# Substitutions in a nanobody against an archaeal acylphosphatase-like protein

The target is an acylphosphatase-like domain-containing protein from Archaea.

Target sequence: MRKAVKIQITGPIQPLFFKRFIKDKADKLNIRGFIREIPTATTDKKIEIFIEGDEPDVNAMAEICKIGPSQSNMRKIEEKTETFQNFRDFKILNN

Starting nanobody, numbered sequentially rather than by an antibody scheme: QLQLVESGGGLVQAGGSLRLSCTASGSTGSMGWFRQGPGKEREFVAYINRGGDRTYYADSVKGRFTISRDNAKNTLYLQMNSLKSEDTAVYYCAALEIPYSGGAVWGKGTRVTVSS

Predicted structure:
């Protein structure tokens, strides 16, 4: 079964380290999509992650994102099922 | 509320084995092990889902480490075989709560030192 999910995480996150962590894990799970930082007006950071692939792998990846390498102080996490986009790899997007 | 306590860390010679445990104060969802070596960033080691039937490992430990869980005892394990000096780190247990509460719960860690 194929699945696509968008996750948005807001909180006191270390963006560069978090993006590297997610990129590395996505590659190893053959997950495609992207991760990017969304500008905010506050000191909190907002990270957007789009993942697609086989449902069990996408589910595991989403849980790993929620655990993360950082503290459990994430202030807000939003998760939405999305339309499959057919990304060819997983990329860190710079803005 | 939910608390995680790691144990089983210690000093071991390269090539040796060690088993880490993480006892939760209640039922948990998916769990994982992470580690932080001296002067390094915290890195993913292993993941296990609630049912125990899905596991994923970092490449650096694949084939040497085994994650498992005993839900009746609320305990997560990490069997570490063929240890290398590069495995020296503080190992942290992490878990997602049921129902999910907006973040993971982390233990305080247990130190593993692999001597040559």
């Amino acid at each position: 079964m194929r699945k696509a999910v968008k996750i948005q995480i807001t909180g006191p996150i270390q963006p560069l380290f978090f993006k590297r962590f997610i990129k590395d894990k996505a590659d190893k799970l053959n997950i495609r999509g992207f991760i990017r930082e969304i500008p905010t007006a506050t000191t909190d950071k907002k990270i957007e992650i789009f993942i697609e692939g086989d449902e069990p792998d996408v589910n595991a990846m989403a849980e790993i994102c929620k655990i993360g390498p950082s503290q459990s102080n994430m202030r807000k996490i939003e998760e939405k099922t999305e339309t499959f986009q057919n990304f060819r790899d997983f990329k860190i997007l710079n803005n | 509320q939910l608390q995680l306590v790691e144990s089983g860390g210690g000093l071991v010679q390269a090539g040796g084995s060690l088993r880490l445990s993480c006892t939760a104060s209640g039922s948990t969802g998916s769990m994982g092990w992470f580690r932080q070596g001296p002067g390094k960033e915290r890195e993913f080691v292993a993941y296990i889902n609630r049912g125990g039937d899905r596991t994923y490992y970092a490449d650096s430990v694949k084939g040497r480490f085994t994650i498992s869980r005993d839900n009746a005892k609320n305990t997560l394990y990490l069997q570490m075989n063929s240890l290398k000096s590069e495995d020296t780190a503080v190992y942290y247990c992490a878990a997602l709560e049921i129902p999910y509460s907006g973040g993971a719960v982390w233990g305080k860690g247990t130190r593993v030192t692999v001597s040559s």

All structures and binding changes here are computational predictions, not laboratory observations.

## Step 1: Ser30Ile

Ser30Ile is predicted to be very detrimental to binding relative to the starting design, our first baseline. The binder's Ser30 forms a hydrogen bond with Glu63, on a target helix, but with isoleucine there is no reliable model of the complex. The loss of the hydroxyl or the bulk of the branched side chain could be responsible. We keep the baseline.

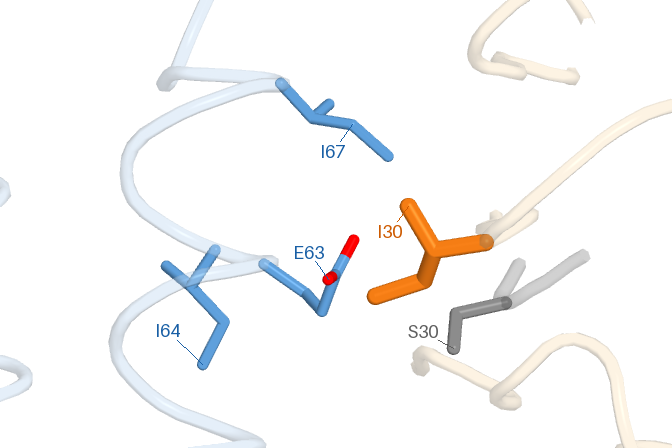
Ser30Ile beside target Glu63, Ile64 and Ile67, with the old side chain in gray, the new one in orange and target residues in blue. Dashes in these pictures mark polar contacts in a single prediction; the text follows the consensus of the predictions, so the two can differ.

## Step 2: Asp53Asn, Arg54Ile and Tyr100Asp

Asp53Asn, Arg54Ile and Tyr100Asp give a far worse predicted binder. In the baseline, Asp53 has no steady partner, Arg54 rests on target Pro56, and Tyr100 lies against target Lys66 and Ile77. The variant cannot be placed with confidence, and this step alone cannot divide the blame. None of the three is kept.

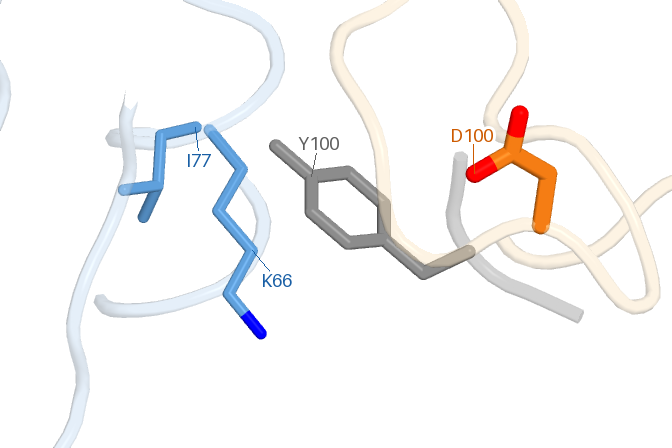
Tyr100Asp, laid onto the baseline pose, near target Lys66 and Ile77.

## Step 3: Arg54Ile

If Arg54Ile is applied alone, predicted binding falls sharply. The binder's arginine lies against target Pro56, whereas the isoleucine variant has no dependable pose. A short, branched hydrocarbon probably cannot replace a long, positive side chain next to the target's acidic Asp57. Arg54 stays.

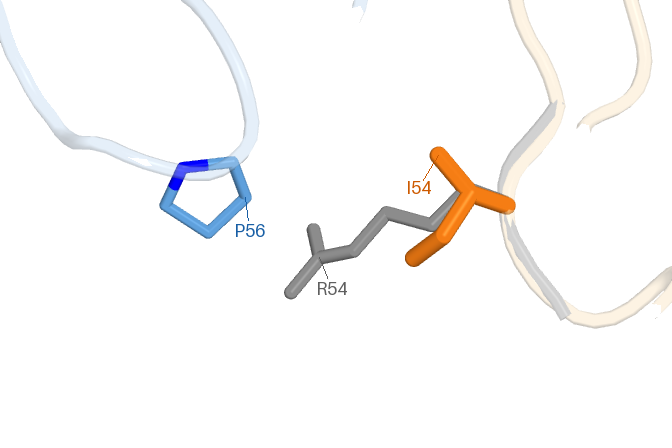
Arg54Ile, superimposed on the baseline pose, with target Pro56.

## Step 4: Ser30Ala

Ser30Ala is predicted to benefit binding, and it becomes the baseline. Alanine gives up the hydrogen bond to target Glu63 and simply sits against that residue. The hydroxyl thus appears dispensable, which points to size or branching as isoleucine's problem in step 1. A hydrogen bond need not be a net gain, since both partners must shed water to form it.

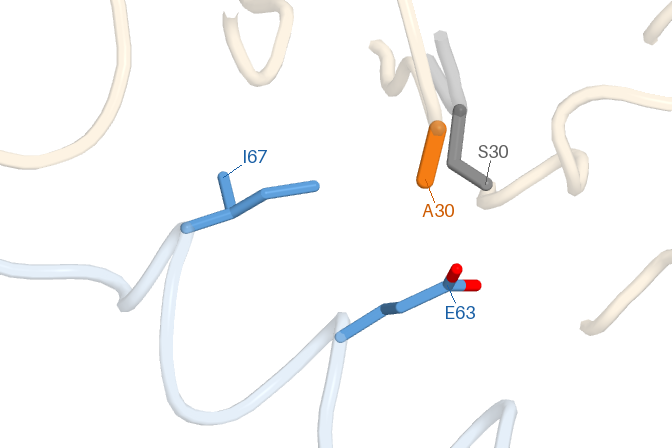
Ser30Ala with target Glu63 and Ile67.

## Step 5: Arg54Gly, Tyr100Phe and Gly103Ile

Arg54Gly, Tyr100Phe and Gly103Ile make a much worse predicted binder. In the current baseline, Arg54 touches target Pro56 and forms a salt bridge with target Asp57. The binder's Tyr100 meets target Lys66, while its Gly103 grazes target Lys66 and Ile77. Losing the arginine is a plausible cause, but the variant's placement is uncertain and the other changes may contribute. All three are dropped.

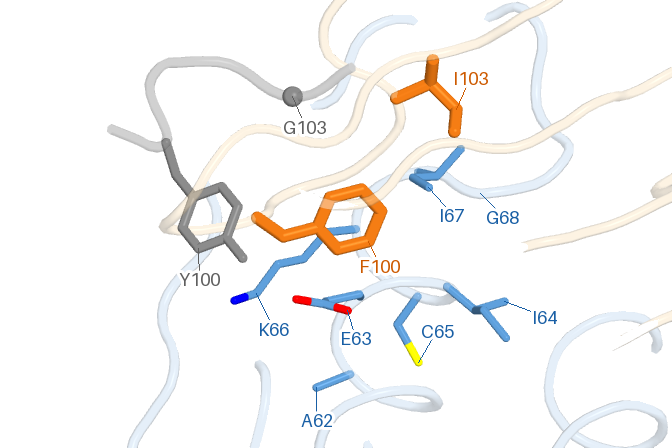
Tyr100Phe and Gly103Ile, laid onto the baseline pose, along target residues Ala62 to Gly68.

## Step 6: Gly51Asn

If Gly51Asn is applied, binding is expected to stay about flat. Neither glycine nor asparagine makes a lasting contact with the target, so the added amide seems to be tolerated without contributing. The baseline retains glycine.

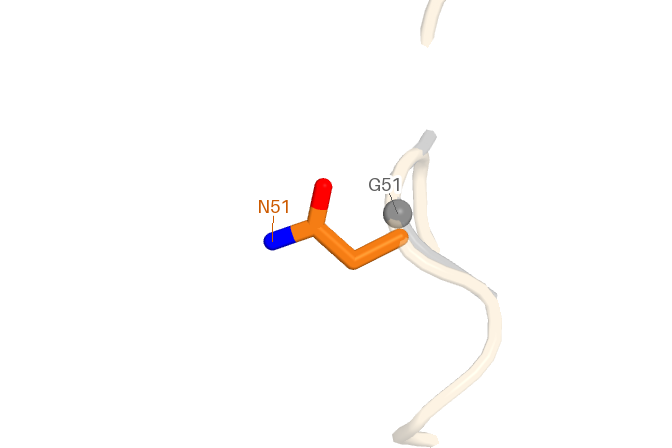
Gly51Asn, with no target residue close enough to be drawn.

## Step 7: Ala94Lys

Ala94Lys is predicted to be highly detrimental to binding. The binder's Ala94 just brushes target Ile67, a hydrophobic residue that the binder also surrounds with Phe34, Leu96, Ala104 and Trp106. The lysine variant yields no trustworthy complex, probably because a long, charged side chain finds neither room nor water in this cluster. Alanine remains.

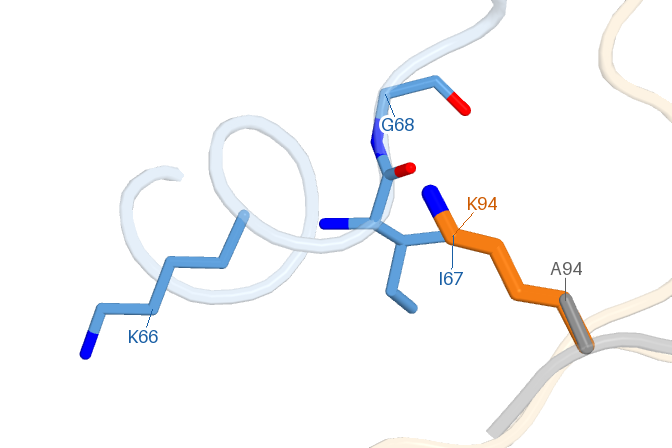
Ala94Lys, overlaid on the baseline pose, near target Lys66, Ile67 and Gly68.

## Step 8: Tyr56Asn

Tyr56Asn produces a far weaker binder in the prediction. The binder's Tyr56 does two jobs, packing against target Leu29 and Ala60 and hydrogen bonding to target Asp57. Asparagine can form hydrogen bonds too, but it lacks the ring's reach and nonpolar surface, which may explain why no clear pose emerges. We keep tyrosine.

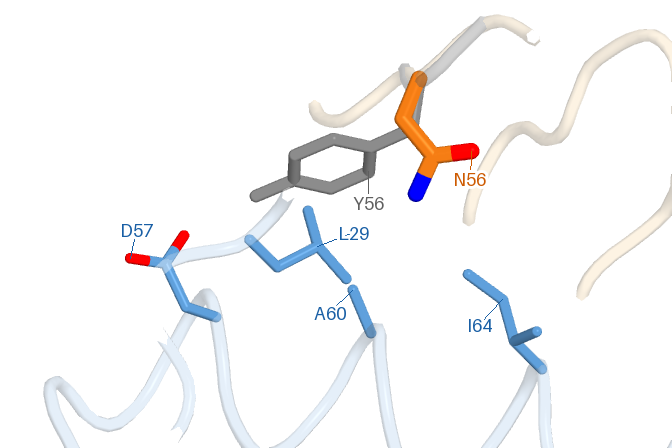
Tyr56Asn, laid onto the baseline pose, with target Leu29, Asp57, Ala60 and Ile64.

## Step 9: Tyr100Asp

With Tyr100Asp alone, predicted binding drops steeply. The binder's Tyr100 leans on target Lys66, and one might expect aspartate to pair with that lysine, yet the variant has no convincing placement. Target Glu63 is also nearby, so repulsion between the two carboxylates is a reasonable inference. The baseline is unchanged.

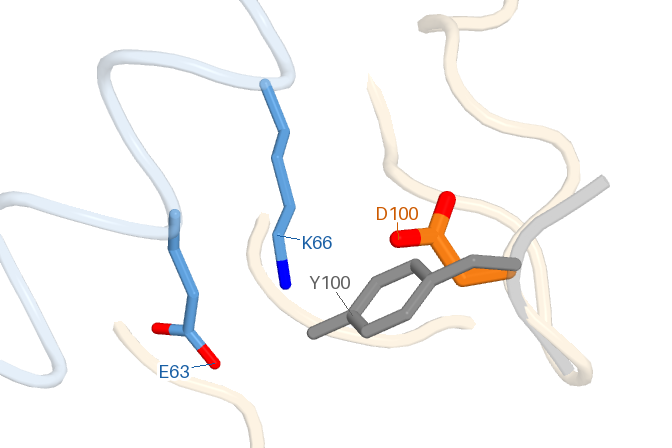
Tyr100Asp, superimposed on the baseline pose, with target Glu63 and Lys66.

## Step 10: Tyr47Arg

Tyr47Arg is expected to harm binding severely. The binder's Tyr47 covers Ala60, Glu63 and Ile64 on the target helix and forms a hydrogen bond with that glutamate. With arginine, the complex cannot be modelled reliably. Although its charge complements glutamate, a flexible chain is probably a poor substitute for a ring over the nonpolar part of this patch. Tyr47 stays.

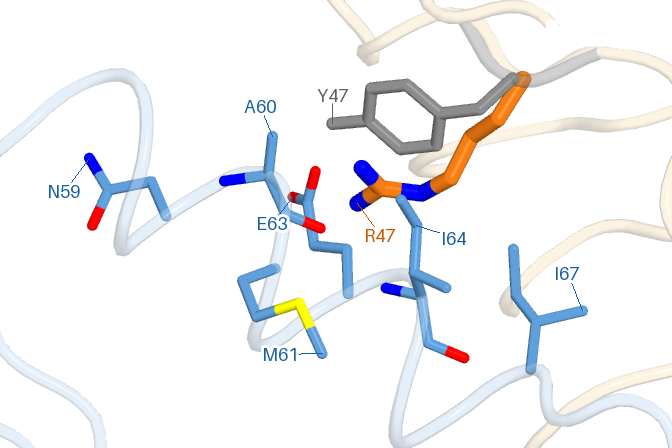
Tyr47Arg, overlaid on the baseline pose, with target residues including Ala60, Glu63, Ile64 and Ile67.

## Step 11: Arg54Ser, Tyr56Phe and Ala104Val

Arg54Ser, Tyr56Phe and Ala104Val give a much poorer predicted binder. Serine cannot make Arg54's salt bridge to target Asp57, and phenylalanine lacks the hydroxyl for Tyr56's hydrogen bond to the same residue. Valine adds bulk where the binder's Ala104 meets target Ile67. Any of these could matter, and there is no dependable pose to distinguish them. The set is discarded.

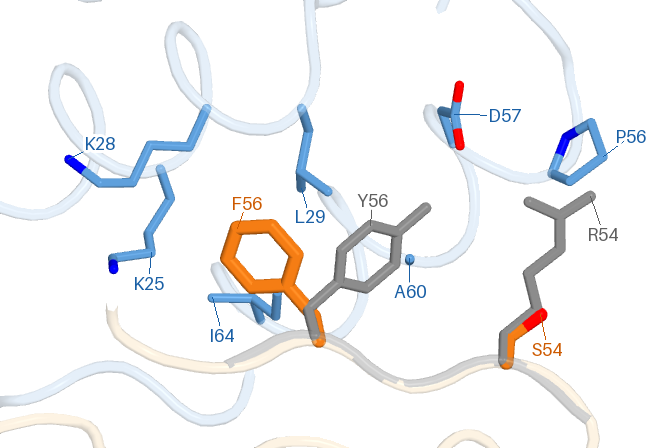
Tyr56Phe and Arg54Ser, laid onto the baseline pose, with target residues including Leu29, Pro56, Asp57 and Ala60.

## Step 12: Tyr56Ile, Tyr100Glu and Ala104Leu

If Tyr56Ile, Tyr100Glu and Ala104Leu are applied, computed binding goes far down. The first removes the tyrosine serving target Leu29, Asp57 and Ala60. The second replaces the ring on target Lys66 with an acid, echoing step 9, and the third enlarges a side chain already against target Ile67. The pose is unresolved and no single cause is isolated. We keep none of them.

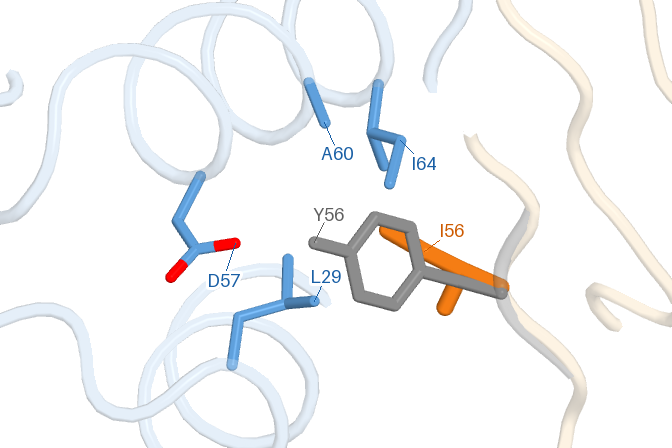
Tyr56Ile, superimposed on the baseline pose, with target Leu29, Asp57, Ala60 and Ile64.

## Step 13: Ala30Ser, Asn49Asp and Arg54Ile

Ala30Ser, Asn49Asp and Arg54Ile are together predicted to be strongly detrimental. In the baseline, Ala30 sits against target Glu63 and Asn49 only skims it, so aspartate would bring like charges close. The variant, which has no reliable placement, also lacks the arginine that engages target Pro56 and Asp57. Step 3 suggests that Arg54Ile could suffice for the loss, leaving the aspartate's effect unknown. The baseline stands.

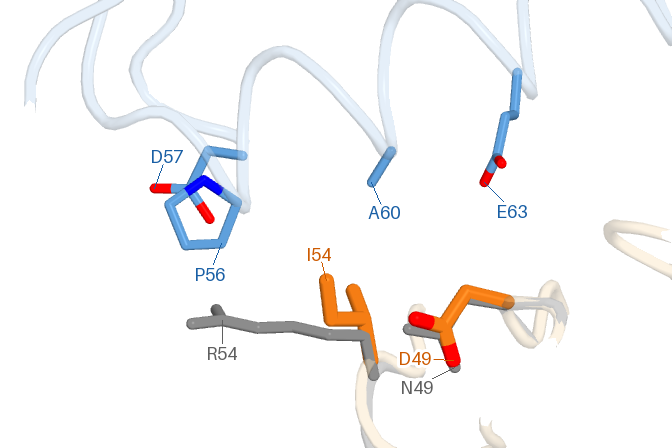
Arg54Ile and Asn49Asp, laid onto the baseline pose, with target Pro56, Asp57, Ala60 and Glu63.

## Step 14: Tyr100Lys

Tyr100Lys makes a better predicted binder and joins Ala30 in the baseline. The tyrosine's contact with target Lys66 disappears and the new lysine has no steady partner, while elsewhere the binder's Arg42 comes to rest on Ser70, in a target loop. The local contacts do not explain the gain. Given aspartate's result in step 9, a positive charge may suit the neighbourhood of target Glu63.

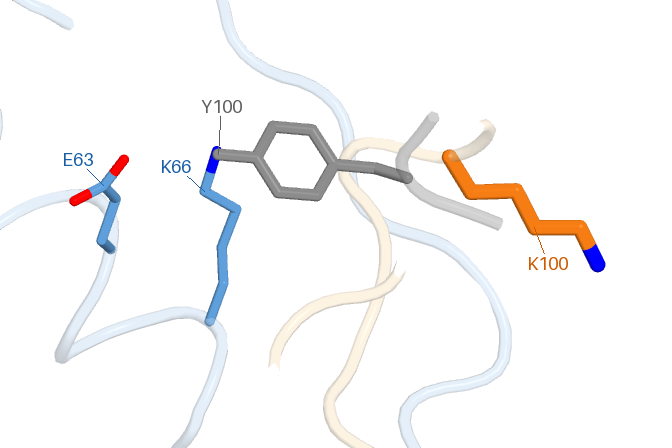
Tyr100Lys with target Glu63 and Lys66.

## Step 15: Gly51Asn, Glu97Arg and Lys100Tyr

With Gly51Asn, Glu97Arg and Lys100Tyr, predicted binding stays roughly level. Binder positions 51 and 97 have no persistent contacts before or after, and the restored Tyr100 lies against target Lys66 and Ile77. Reversing step 14 should cost something, so the other substitutions may compensate, though the contacts do not show how. The baseline stays as it is, with Lys100.

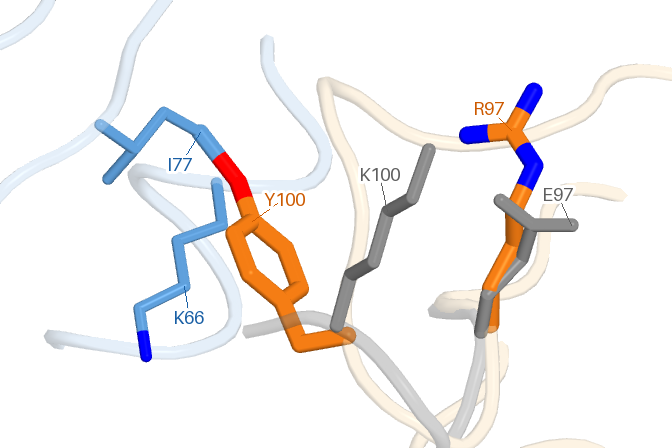
Lys100Tyr and Glu97Arg with target Lys66 and Ile77.

## Step 16: Gly29His, Ala30Ser and Gly103Tyr

Gly29His, Ala30Ser and Gly103Tyr are expected to damage binding badly. In the baseline, Gly29 has no regular partner, Ala30 meets target Glu63, and Gly103 lightly touches target Lys66 and Ile77. The variant gives no credible pose. Replacing glycines with ring-bearing residues could crowd the interface or reshape the binder's loops, and serine undoes step 4, but these effects cannot be separated. All are dropped.

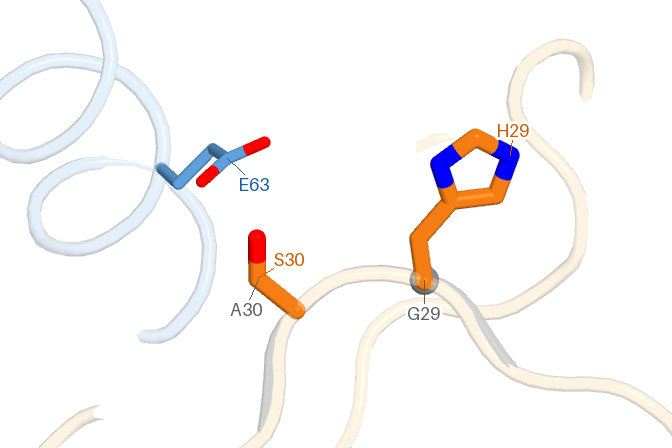
Ala30Ser and Gly29His, overlaid on the baseline pose, with target Glu63.

## Step 17: Gly51Asn, Glu97Arg and Gly102Leu

Gly51Asn, Glu97Arg and Gly102Leu give a better predicted binder, and all three enter the baseline. None of the new residues contacts the target steadily, and Gly102's faint touch on target Ile77 is lost. However, the binder's Lys100 now packs against target Glu63 and forms a salt bridge with it. The benefit may therefore be indirect, through loop shape or overall charge, and no one substitution can take the credit.

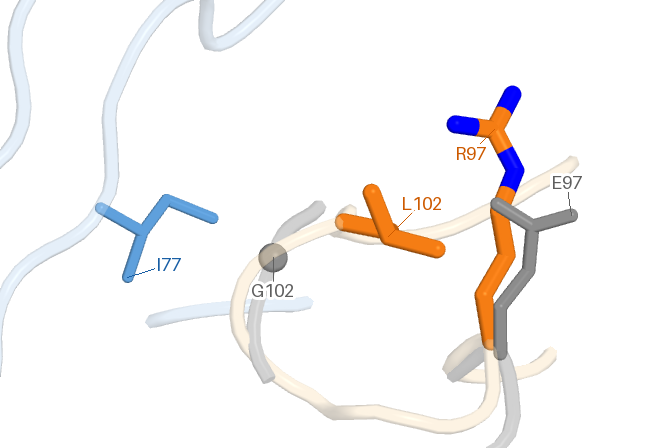
Gly102Leu and Glu97Arg with target Ile77.

## Step 18: Leu96Gln

If Leu96Gln is applied, predicted binding declines greatly. The binder's Leu96 nestles against Glu63, Lys66 and Ile67 on the target helix, whereas the glutamine variant cannot be positioned reliably. The two side chains are similar in size, so the likely cost is placing a polar amide in a hydrophobic contact. Leucine is retained.

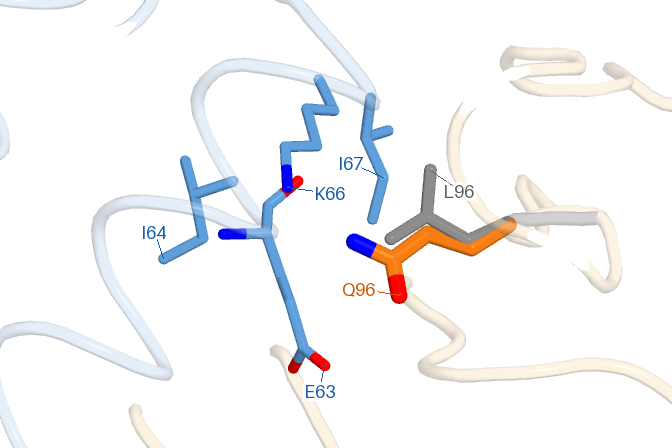
Leu96Gln, laid onto the baseline pose, with target Glu63, Ile64, Lys66 and Ile67.

## Step 19: Tyr47Trp

Tyr47Trp is predicted to be very detrimental relative to the baseline. The binder's tyrosine rests on target Ala60 and Ile64 and hydrogen bonds to target Glu63. Tryptophan packs against all three, but the hydrogen bond is gone. Together with step 10, this suggests that the site needs both a ring of tyrosine's size and a well-placed hydroxyl. Tyr47 stays.

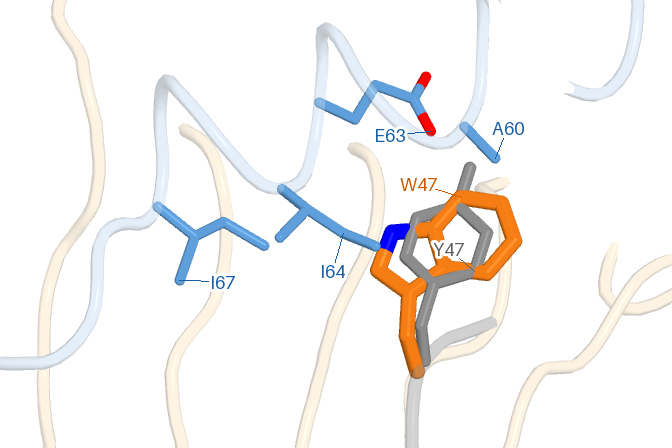
Tyr47Trp with target Ala60, Glu63, Ile64 and Ile67.

## The best design and what the predictions favor

The best design in the series comes from step 17 and is predicted to bind far better than the start. It carries Ser30Ala, Gly51Asn, Glu97Arg, Tyr100Lys and Gly102Leu, and its interface is modelled with confidence.

Final sequence: QLQLVESGGGLVQAGGSLRLSCTASGSTGAMGWFRQGPGKEREFVAYINRNGDRTYYADSVKGRFTISRDNAKNTLYLQMNSLKSEDTAVYYCAALRIPKSLGAVWGKGTRVTVSS

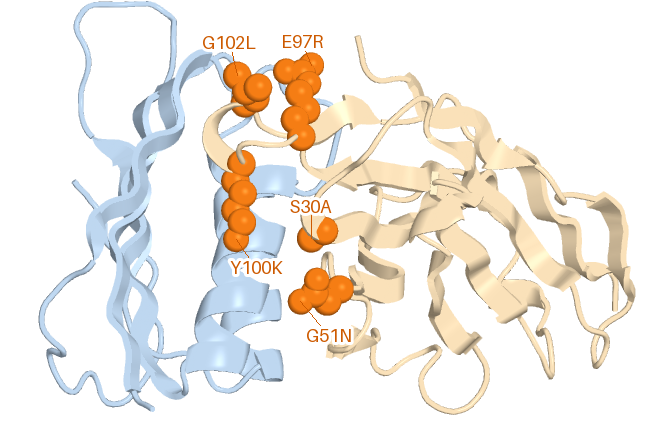
The whole final complex, with the target in pale blue, the binder in pale orange and side chains that differ from the start as orange spheres.

The predictions favor a binder that covers the nonpolar faces of the target's helices and offers partners to the acids beside them. The binder's Phe34, Leu96, Ala104 and Trp106 surround target Ile67. Its Phe44 rests on target Phe21 and Lys25, and its Glu41 forms a salt bridge with target Arg20. Of these binder residues, only Leu96 is tested alone, and it is strongly preferred to glutamine.

Around target Glu63, the predictions favor a small alanine at binder position 30, tyrosine at 47 and lysine at 100. Around target Pro56 and Asp57, they favor arginine at binder position 54 and tyrosine at 56. Each tyrosine combines packing with a hydrogen bond to an acid.

In the binder, they argue against branched bulk at 30, a long charged side chain at 94, a polar one at 96, an acid at 100, and replacing Tyr47, Arg54 or Tyr56. Positions 51, 97 and 102, which have no steady target contact in the best design, appear to leave more room for variation.